Interviewer: How does an antibody grip a site made largely of loops, where exposed backbone and small polar side chains lie among hydrophobic patches and acidic groups? That is the problem posed by this SH3 domain-containing protein from Alcaligenes.

Target: MDYLVTAPHRSEYPAPLILEKGDLLVVGDRYQGPEKWDNWIYCSTSTHAGGWVPEQIIEHLPETHTGRAMEDYSAMEMNVDKGDLVQGDRLLNGWCWCLRAQDGAQGWVPISHLSPLPSTP

Starting antibody Fv: VH: QVQLVQSGAEVKKPGASVKVSCKASGYTFIFFVMNWMRQAPGQGLEWMGWIKILFLVITYADKFQGRVTFTLDTSISTAYMELSRLRSDDTAVYYCARLEYSNKGFDSYWGQGTLVTVSS VL: DVVMTQSPLSLPVTLGQPASISCRSSQSLLNKFGITRLHWYLQKPGQSPQLLIYLVSYDYSGVPDRFSGSGSGTDFTLKISRVEAEDVGVYYCMQDSRKGITFGQGTKLEIK

Predicted complex (target, then binder):
């Protein structure tokens, strides 16, 4: 689905958490902010101090606070400006994984900063 | 402050073993990976392997498979590297290092190095 | 396995002049999420390696801005805009992956 960006979004995270299917996780707390994004879970790995992971891709293991990634994942957030055109691929927990075809940038954008563009009259 | 303090220099004969310690401080030891590298005199850096401490996942570089063993004493936040069946070409400075990504970038913390000399 | 190749291996430079070091990987270091885990280290005489540049082009904390990194895919470059006496040492590129870590052979920078 195509979107128009209605408000800017900025991230200063050059090394976002990246997971491959099967990666072991230390499973932390749910997001607790005013935006009600509480289905995002803070997870870390042995090589990364942590990032937000959608609960839908976490397989909880029997040991306390441990999990496994069920699929490949990137916590990258995309930098966007008002007026940008992006293609949404996946919508999870109030965020959309987007592609900007102009420069090939990819990443999560809050859905509150996106307006769907009509594809037909 | 993150610190990695290694054991002192050692002199060994061929055929012996050496065990180098690396004591960590300033962070929660079990949450991070420990790397081991070495550097022969006048030569480049060579990765020996890592231990992912929390889940006890060990990877040895192929060159050292069968001769190197990584162990831990988590009660004193210490990692060990043991190299067996020493040869003269194992003479090198041995380093432990913590290499870590975070959202803000990448951090690299190295021990001071441990000279191991293998001579008859 | 990923092989890292540096050139030149020896780099004599006049004080105040620029220097450039090349690093090539045997395969692309770009992952499917657009991240390249390529780093540069300096090892000064008698010291442990110190991080200069991480993720191709980010300056590590406390590193002078005369150091810069660039590149993509398989080809990477470290540049020093004006060489100073304190820059003497051996420079290494390093990649990391799920299979492990690989260093370049090193480039020895000397003042001529």
């Amino acid at each position: 689905m195509d979107y128009l960006v209605t408000a800017p979004h900025r991230s200063e995270y050059p090394a976002p958490l990246i997971l491959e299917k099967g990666d072991l996780l230390v499973v932390g707390d749910r997001y607790q902010g005013p935006e009600k994004w509480d289905n995002w879970i803070y997870c870390s790995t042995s090589t990364h101090a942590g990032g937000w992971v959608p609960e839908q891709i976490i397989e909880h293991l029997p040991e306390t606070h441990t999990g496994r990634a069920m699929e490949d994942y990137s916590a990258m957030e995309m930098n966007v400006d008002k007026g940008d055109l992006v293609q949404g691929d996946r919508l999870l927990n109030g965020w959309c994984w987007c592609l900007r075809a102009q420069d090939g940038a990819q990443g999560w954008v809050p859905i509150s900063h996106l307006s769907p563009l009509p594809s037909t009259p | 402050q993150v610190q990695l303090v290694q054991s002192g220099a050692e002199v060994k004969k061929p055929g012996a073993s050496v065990k180098v310690s690396c004591k960590a401080s300033g962070y929660t030891f079990i949450f991070f990976v420990m790397n081991w590298m070495r550097q022969a005199p006048g030569q480049g850096l060579e990765w020996m392997g890592w231990i992912k401490i929390l889940f006890l996942v060990i990877t040895y570089a192929d060159k050292f498979q069968g001769r190197v063993t990584f162990t831990l004493d988590t009660s004193i936040s210490t990692a060990y590297m043991e190299l067996s069946r020493l040869r003269s070409d194992d003479t090198a400075v041995y380093y432990c290092a913590r290499l870590e990504y975070s959202n803000k970038g990448f951090d690299s913390y190295w021990g001071q190095g441990t000279l191991v000399t293998v001579s008859s | 396995d990923v092989v890292m190749t540096q050139s030149p291996l020896s780099l004599p430079v006049t004080l105040g002049q620029p220097a450039s070091i090349s690093c090539r990987s045997s395969q692309s270091l770009l992952n499917k999420f657009g991240i390249t885990r390529l780093h540069w280290y300096l090892q000064k005489p008698g010291q442990s390696p110190q991080l200069l540049i991480y993720l191709v082009s980010y300056d590590y904390s406390g590193v002078p801005d005369r150091f810069s990194g660039s590149g993509s895919g398989t080809d990477f470059t470290l540049k020093i805009s004006r060489v100073e006496a304190e820059d003497v040492g051996v420079y290494y590129c390093m990649q990391d992956s799920r299979k492990g870590i690989t260093f370049g052979q090193g480039t020895k920078l000397e003042i001529k």

Designer: The structures and binding effects discussed here are computed predictions, not experimental findings. H: and L: mark the antibody's heavy and light chains, target residues have no prefix, and numbering runs sequentially along each chain.

Interviewer: Is the H:V33H candidate, altered in CDR-H1, a stronger binder?

Designer: No, it's predicted to be weaker. H:Val33 makes a backbone-to-backbone hydrogen bond with the target's Ser46. The histidine version cannot be placed reliably, so it is only a guess that the ring disturbs that pairing.

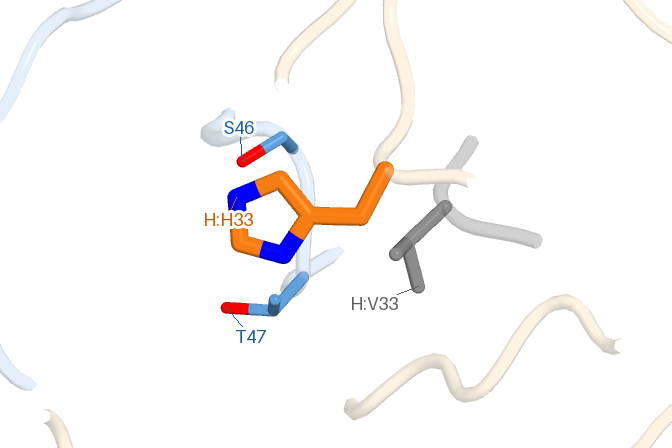
H:V33H beside Ser46 and Thr47, with the old side chain gray, the new one orange and target residues blue. Each close-up shows one of several predicted models, with close polar atoms joined by dashes; the text goes by what most predictions agree on, which may be fewer bonds.

Interviewer: Does L:L55F, in CDR-L2, make the binder stickier?

Designer: No, far less sticky in the prediction. L:Leu55 rests against Ala15. A rigid aromatic ring may not fit there, though the variant's structure is too uncertain to tell. Leucine stays.

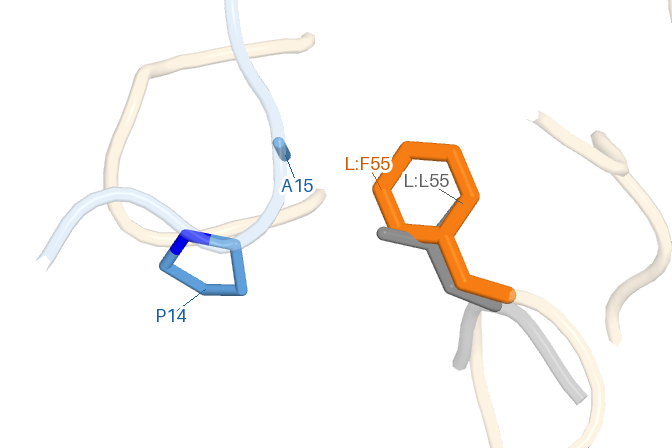
L:L55F with the target's Pro14 and Ala15.

Interviewer: Does H:F31R, in CDR-H1, strengthen the binder's hold?

Designer: Yes, predicted binding strengthens greatly. H:Phe31 only grazes Thr45 and Ser46, whereas arginine hydrogen-bonds to Ser44. A flexible side chain with a polar tip seems better suited to this hydroxyl-rich stretch. This becomes the best design so far.

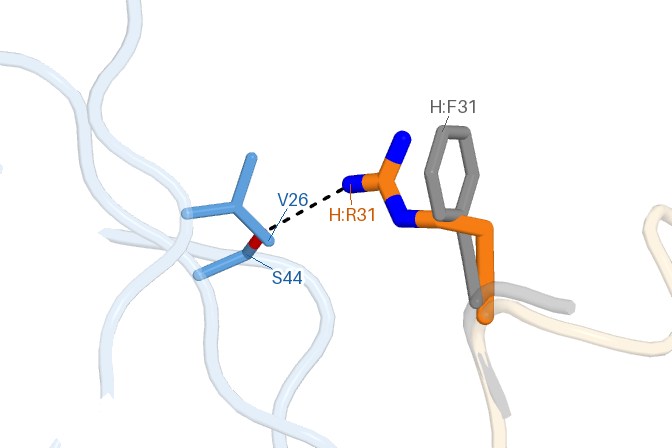
H:F31R with the target's Val26 and Ser44.

Interviewer: Building on that, is the H:Y101S candidate a stronger binder?

Designer: No, it's predicted to be much weaker. H:Tyr101, in CDR-H3, lies against His48 while its backbone hydrogen-bonds to those of Thr47 and Ala49. Serine yields no dependable structure. It has the same backbone groups, so perhaps the ring helps hold them in register.

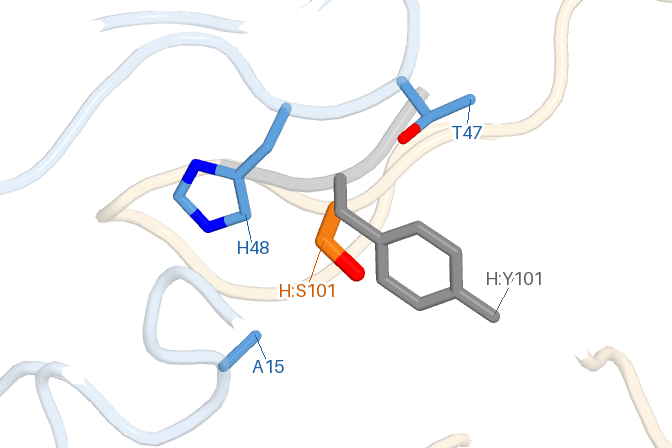
H:Y101S with the target's Ala15, Thr47 and His48.

Interviewer: Does H:V33A make the binder stickier?

Designer: Yes, stickier in the model, and it carries forward. In the best design so far, H:Val33 merely brushes Ser46 and Thr47. Alanine recovers the backbone hydrogen bond with Ser46, and H:Phe55 gains contact with Val26 and Thr66. Removing valine's branch next to the backbone may let the loop settle closer.

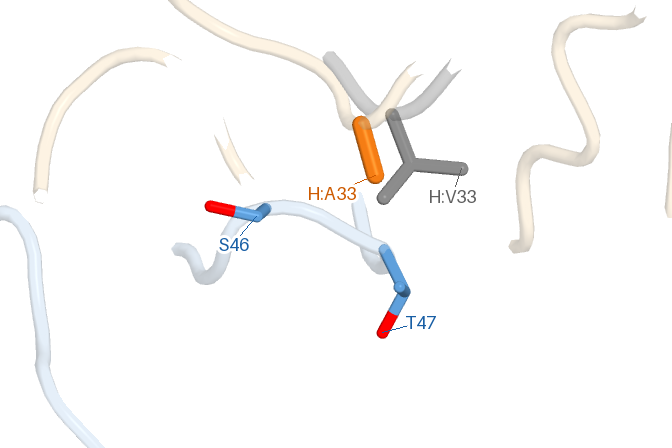
H:V33A with the target's Ser46 and Thr47.

Interviewer: Does H:A33L strengthen the hold?

Designer: No, predicted binding stays roughly where it was. Leucine keeps the Ser46 bond and adds packing against Thr47, while H:Phe55 loses Val26. Those changes may cancel. Alanine stays, though smallness alone is apparently not the requirement.

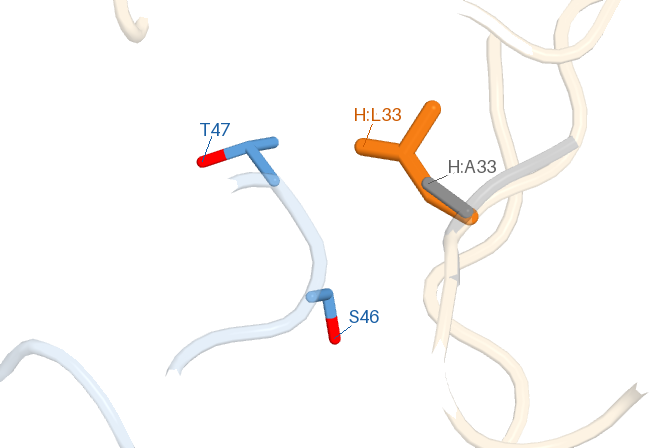
H:A33L with the target's Ser46 and Thr47.

Interviewer: Next door, is H:F32N a stronger binder?

Designer: No, it's computed to be weaker. H:Phe32 sits against Ala49, but asparagine hardly reaches Ser46, and L:Ile35 also loses contact with Ile18. A short amide probably cannot replace the ring's nonpolar surface.

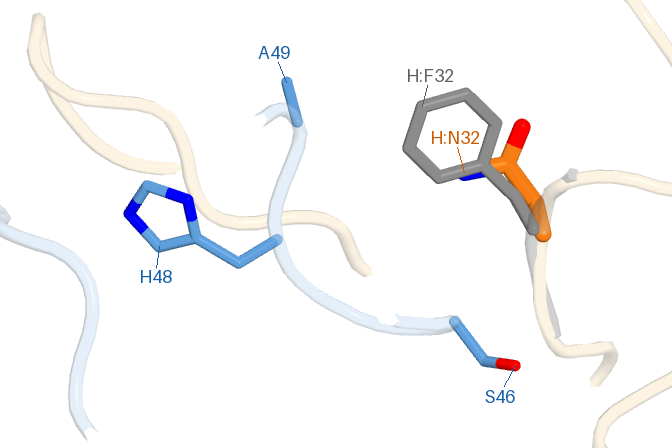
H:F32N with the target's Ser46, His48 and Ala49.

Interviewer: Does H:E100L, in CDR-H3, make the binder stickier?

Designer: Yes, it's predicted to be stickier. Glutamate only skims Thr47 and Ala49, while leucine nestles against both and His48. It plausibly covers this loop without the cost of stripping water from a charge. The replacement joins the best design so far.

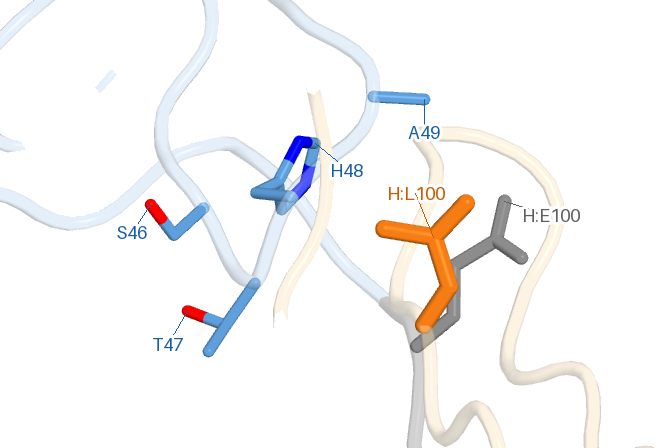
H:E100L with the target's Ser46, Thr47, His48 and Ala49.

Interviewer: Does H:A33P strengthen the hold?

Designer: No, predicted binding gets far weaker. The backbone bond with Ser46 disappears, plausibly because proline has no amide hydrogen to donate. H:Arg31 loses Val26, H:Phe55 loses Thr66 and H:Leu100 loses Ala49. New contacts, from H:Leu54 to Val26 and from H:Asn103 to Gly50's backbone, don't compensate.

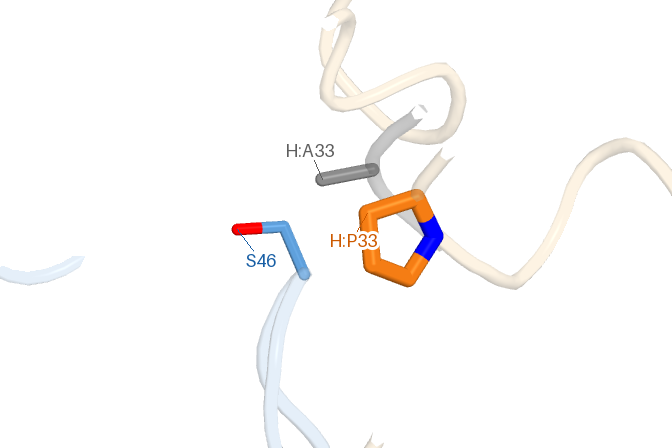
H:A33P with the target's Ser46.

Interviewer: Is the H:R31K candidate a stronger binder?

Designer: No, it's expected to bind about as well. By now H:Arg31 leans on Val26, while lysine lightly touches Ser44, Thr45 and Ser46. The contacts don't explain the tie, though both side chains are long and positive. Arginine remains.

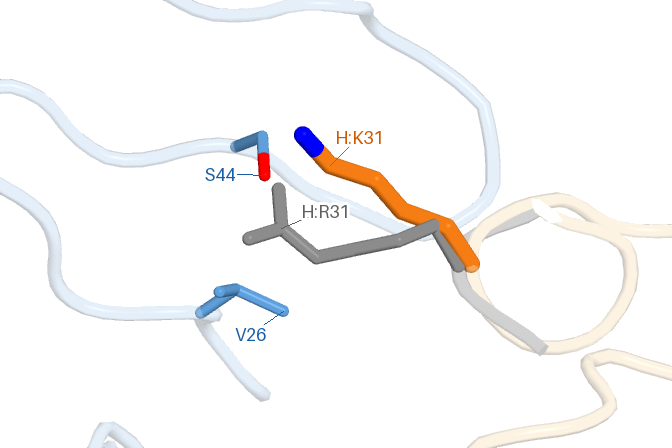
H:R31K with the target's Val26 and Ser44.

Interviewer: Does H:F55W, in CDR-H2, make the binder stickier?

Designer: No, about equally sticky in the model. Either ring covers Leu24, Leu25 and Thr66, and L:Ile35 picks up Pro16 without evident benefit. Phenylalanine seems large enough for this mostly hydrophobic patch, and it stays.

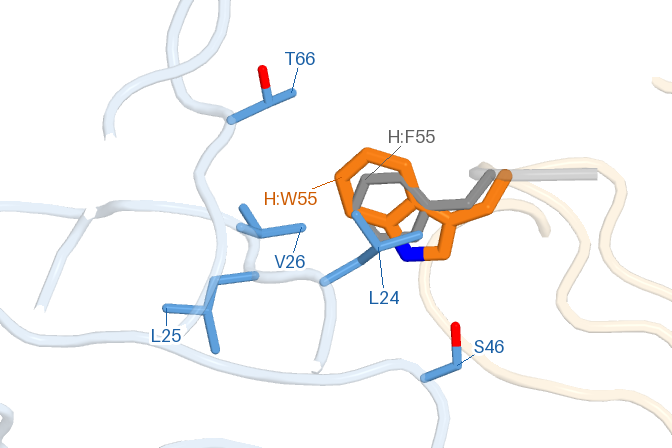
H:F55W with the target's Leu24, Leu25, Val26, Ser46 and Thr66.

Interviewer: Does H:A33S strengthen the hold?

Designer: No, computed binding is about unchanged, so alanine is kept. Serine makes the same backbone bond with Ser46. Alanine, leucine and serine all preserve it and fare alike, suggesting that the side chain's main job is to permit that pairing.

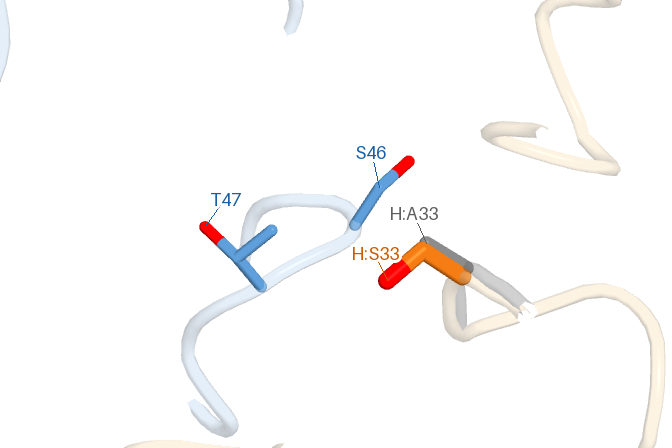
H:A33S with the target's Ser46 and Thr47.

Interviewer: In CDR-L1, is L:N31F a stronger binder?

Designer: No, it's predicted to bind similarly and isn't adopted. Asparagine scarcely meets Ile18, whereas phenylalanine presses against it. That looks like a good hydrophobic match, and the contacts leave the lack of gain unexplained.

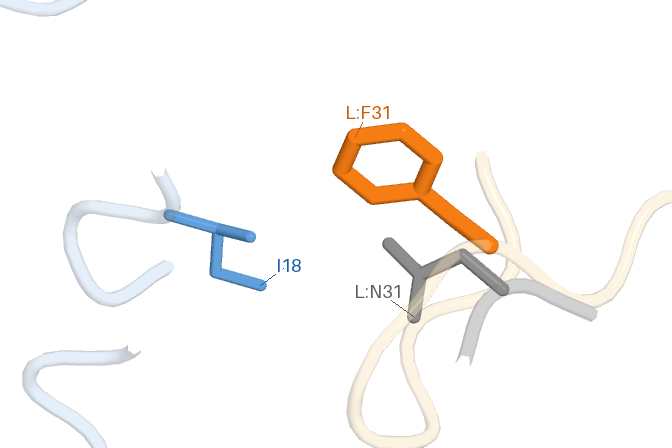
L:N31F with the target's Ile18.

Interviewer: Does L:R98S, in CDR-L3, make the binder stickier?

Designer: No, it's modelled as about equally sticky. Arginine lies along Glu20 and forms salt bridges with it and Asp23. Serine offers a hydrogen bond to Glu20, and H:Ala33 gains packing against Ser46. Competition from water may leave those salt bridges worth little overall. Arginine stays.

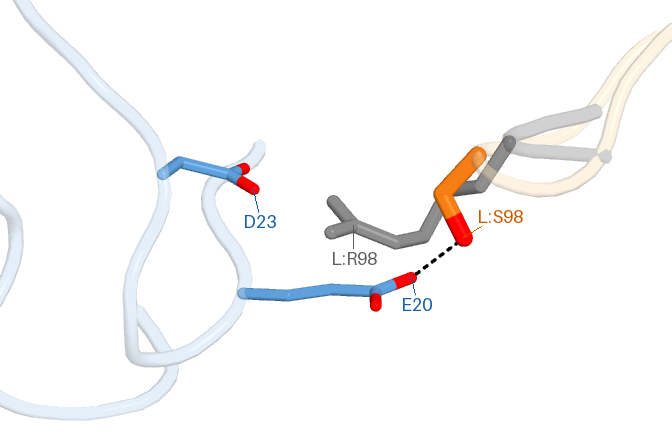
L:R98S with the target's Glu20 and Asp23.

Interviewer: Does H:L54I, in CDR-H2, strengthen the hold?

Designer: No, predicted binding stays about level. Isoleucine settles onto Val26, which leucine only brushes, and H:Ala33 gains packing against Ser46. But H:Arg31 loses Val26, so this looks like a trade. Leucine is retained.

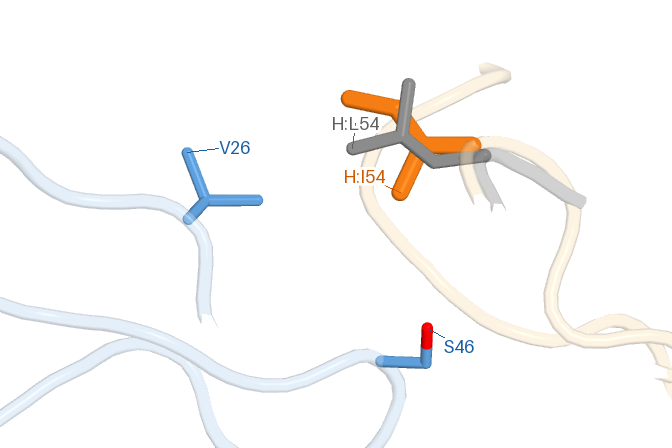
H:L54I with the target's Val26 and Ser46.

Interviewer: Is the H:L100Y candidate a stronger binder?

Designer: No, it's predicted to be weaker. Tyrosine keeps leucine's contacts with Thr47, His48 and Ala49, adds Ser46 and hydrogen-bonds to Ala49's backbone. L:Ile35 also gains Pro16. However, H:Phe32 loses Ala49 and H:Arg31 loses Val26, so the larger ring may make its contacts at CDR-H1's expense.

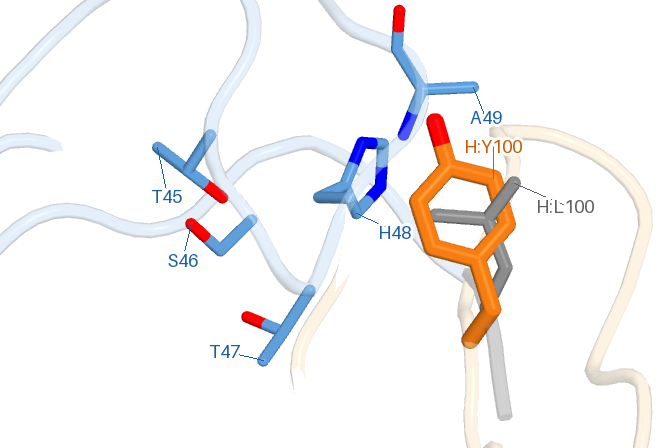
H:L100Y with the target's Thr45, Ser46, Thr47, His48 and Ala49.

Interviewer: Which design is best overall?

Designer: The one combining H:F31R, H:V33A and H:E100L. It is predicted to bind far better than the start, and its interface is modelled with confidence.

Final design: VH: QVQLVQSGAEVKKPGASVKVSCKASGYTFIRFAMNWMRQAPGQGLEWMGWIKILFLVITYADKFQGRVTFTLDTSISTAYMELSRLRSDDTAVYYCARLLYSNKGFDSYWGQGTLVTVSS VL: DVVMTQSPLSLPVTLGQPASISCRSSQSLLNKFGITRLHWYLQKPGQSPQLLIYLVSYDYSGVPDRFSGSGSGTDFTLKISRVEAEDVGVYYCMQDSRKGITFGQGTKLEIK

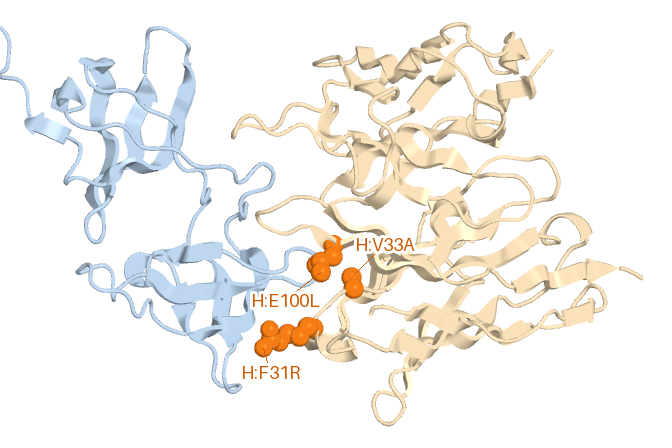
The whole final complex, with the target pale blue, the binder pale orange and the side chains changed by H:F31R, H:V33A and H:E100L as orange spheres.

Interviewer: What does this target want from a binder?

Designer: The predictions favor backbone pairing with the loop from Ser46 to Ala49, surrounded by snug packing. H:Ala33 and H:Tyr101 supply the hydrogen bonds. Heavy-chain position 33 accepts alanine, serine or leucine, while 32 and 101 prefer their aromatic rings to the small polar alternatives tried. Leucine suits heavy-chain position 100 better than glutamate or tyrosine, and 31 favors a long, positive side chain.

Around that core, phenylalanine or tryptophan at heavy-chain position 55 covers the Leu24 patch, and L:Leu55 fits against Pro14 and Ala15. H:Asn103 pairs with Ala15's backbone, L:Lys32 forms a salt bridge with Asp72 and L:Phe33 lies against Ile18 and Tyr73, though no candidate tests those three. L:Arg98's salt bridges appear replaceable.

The predictions argue against proline or histidine at heavy-chain position 33, phenylalanine at light-chain position 55, and extra bulk that costs neighboring residues their contacts.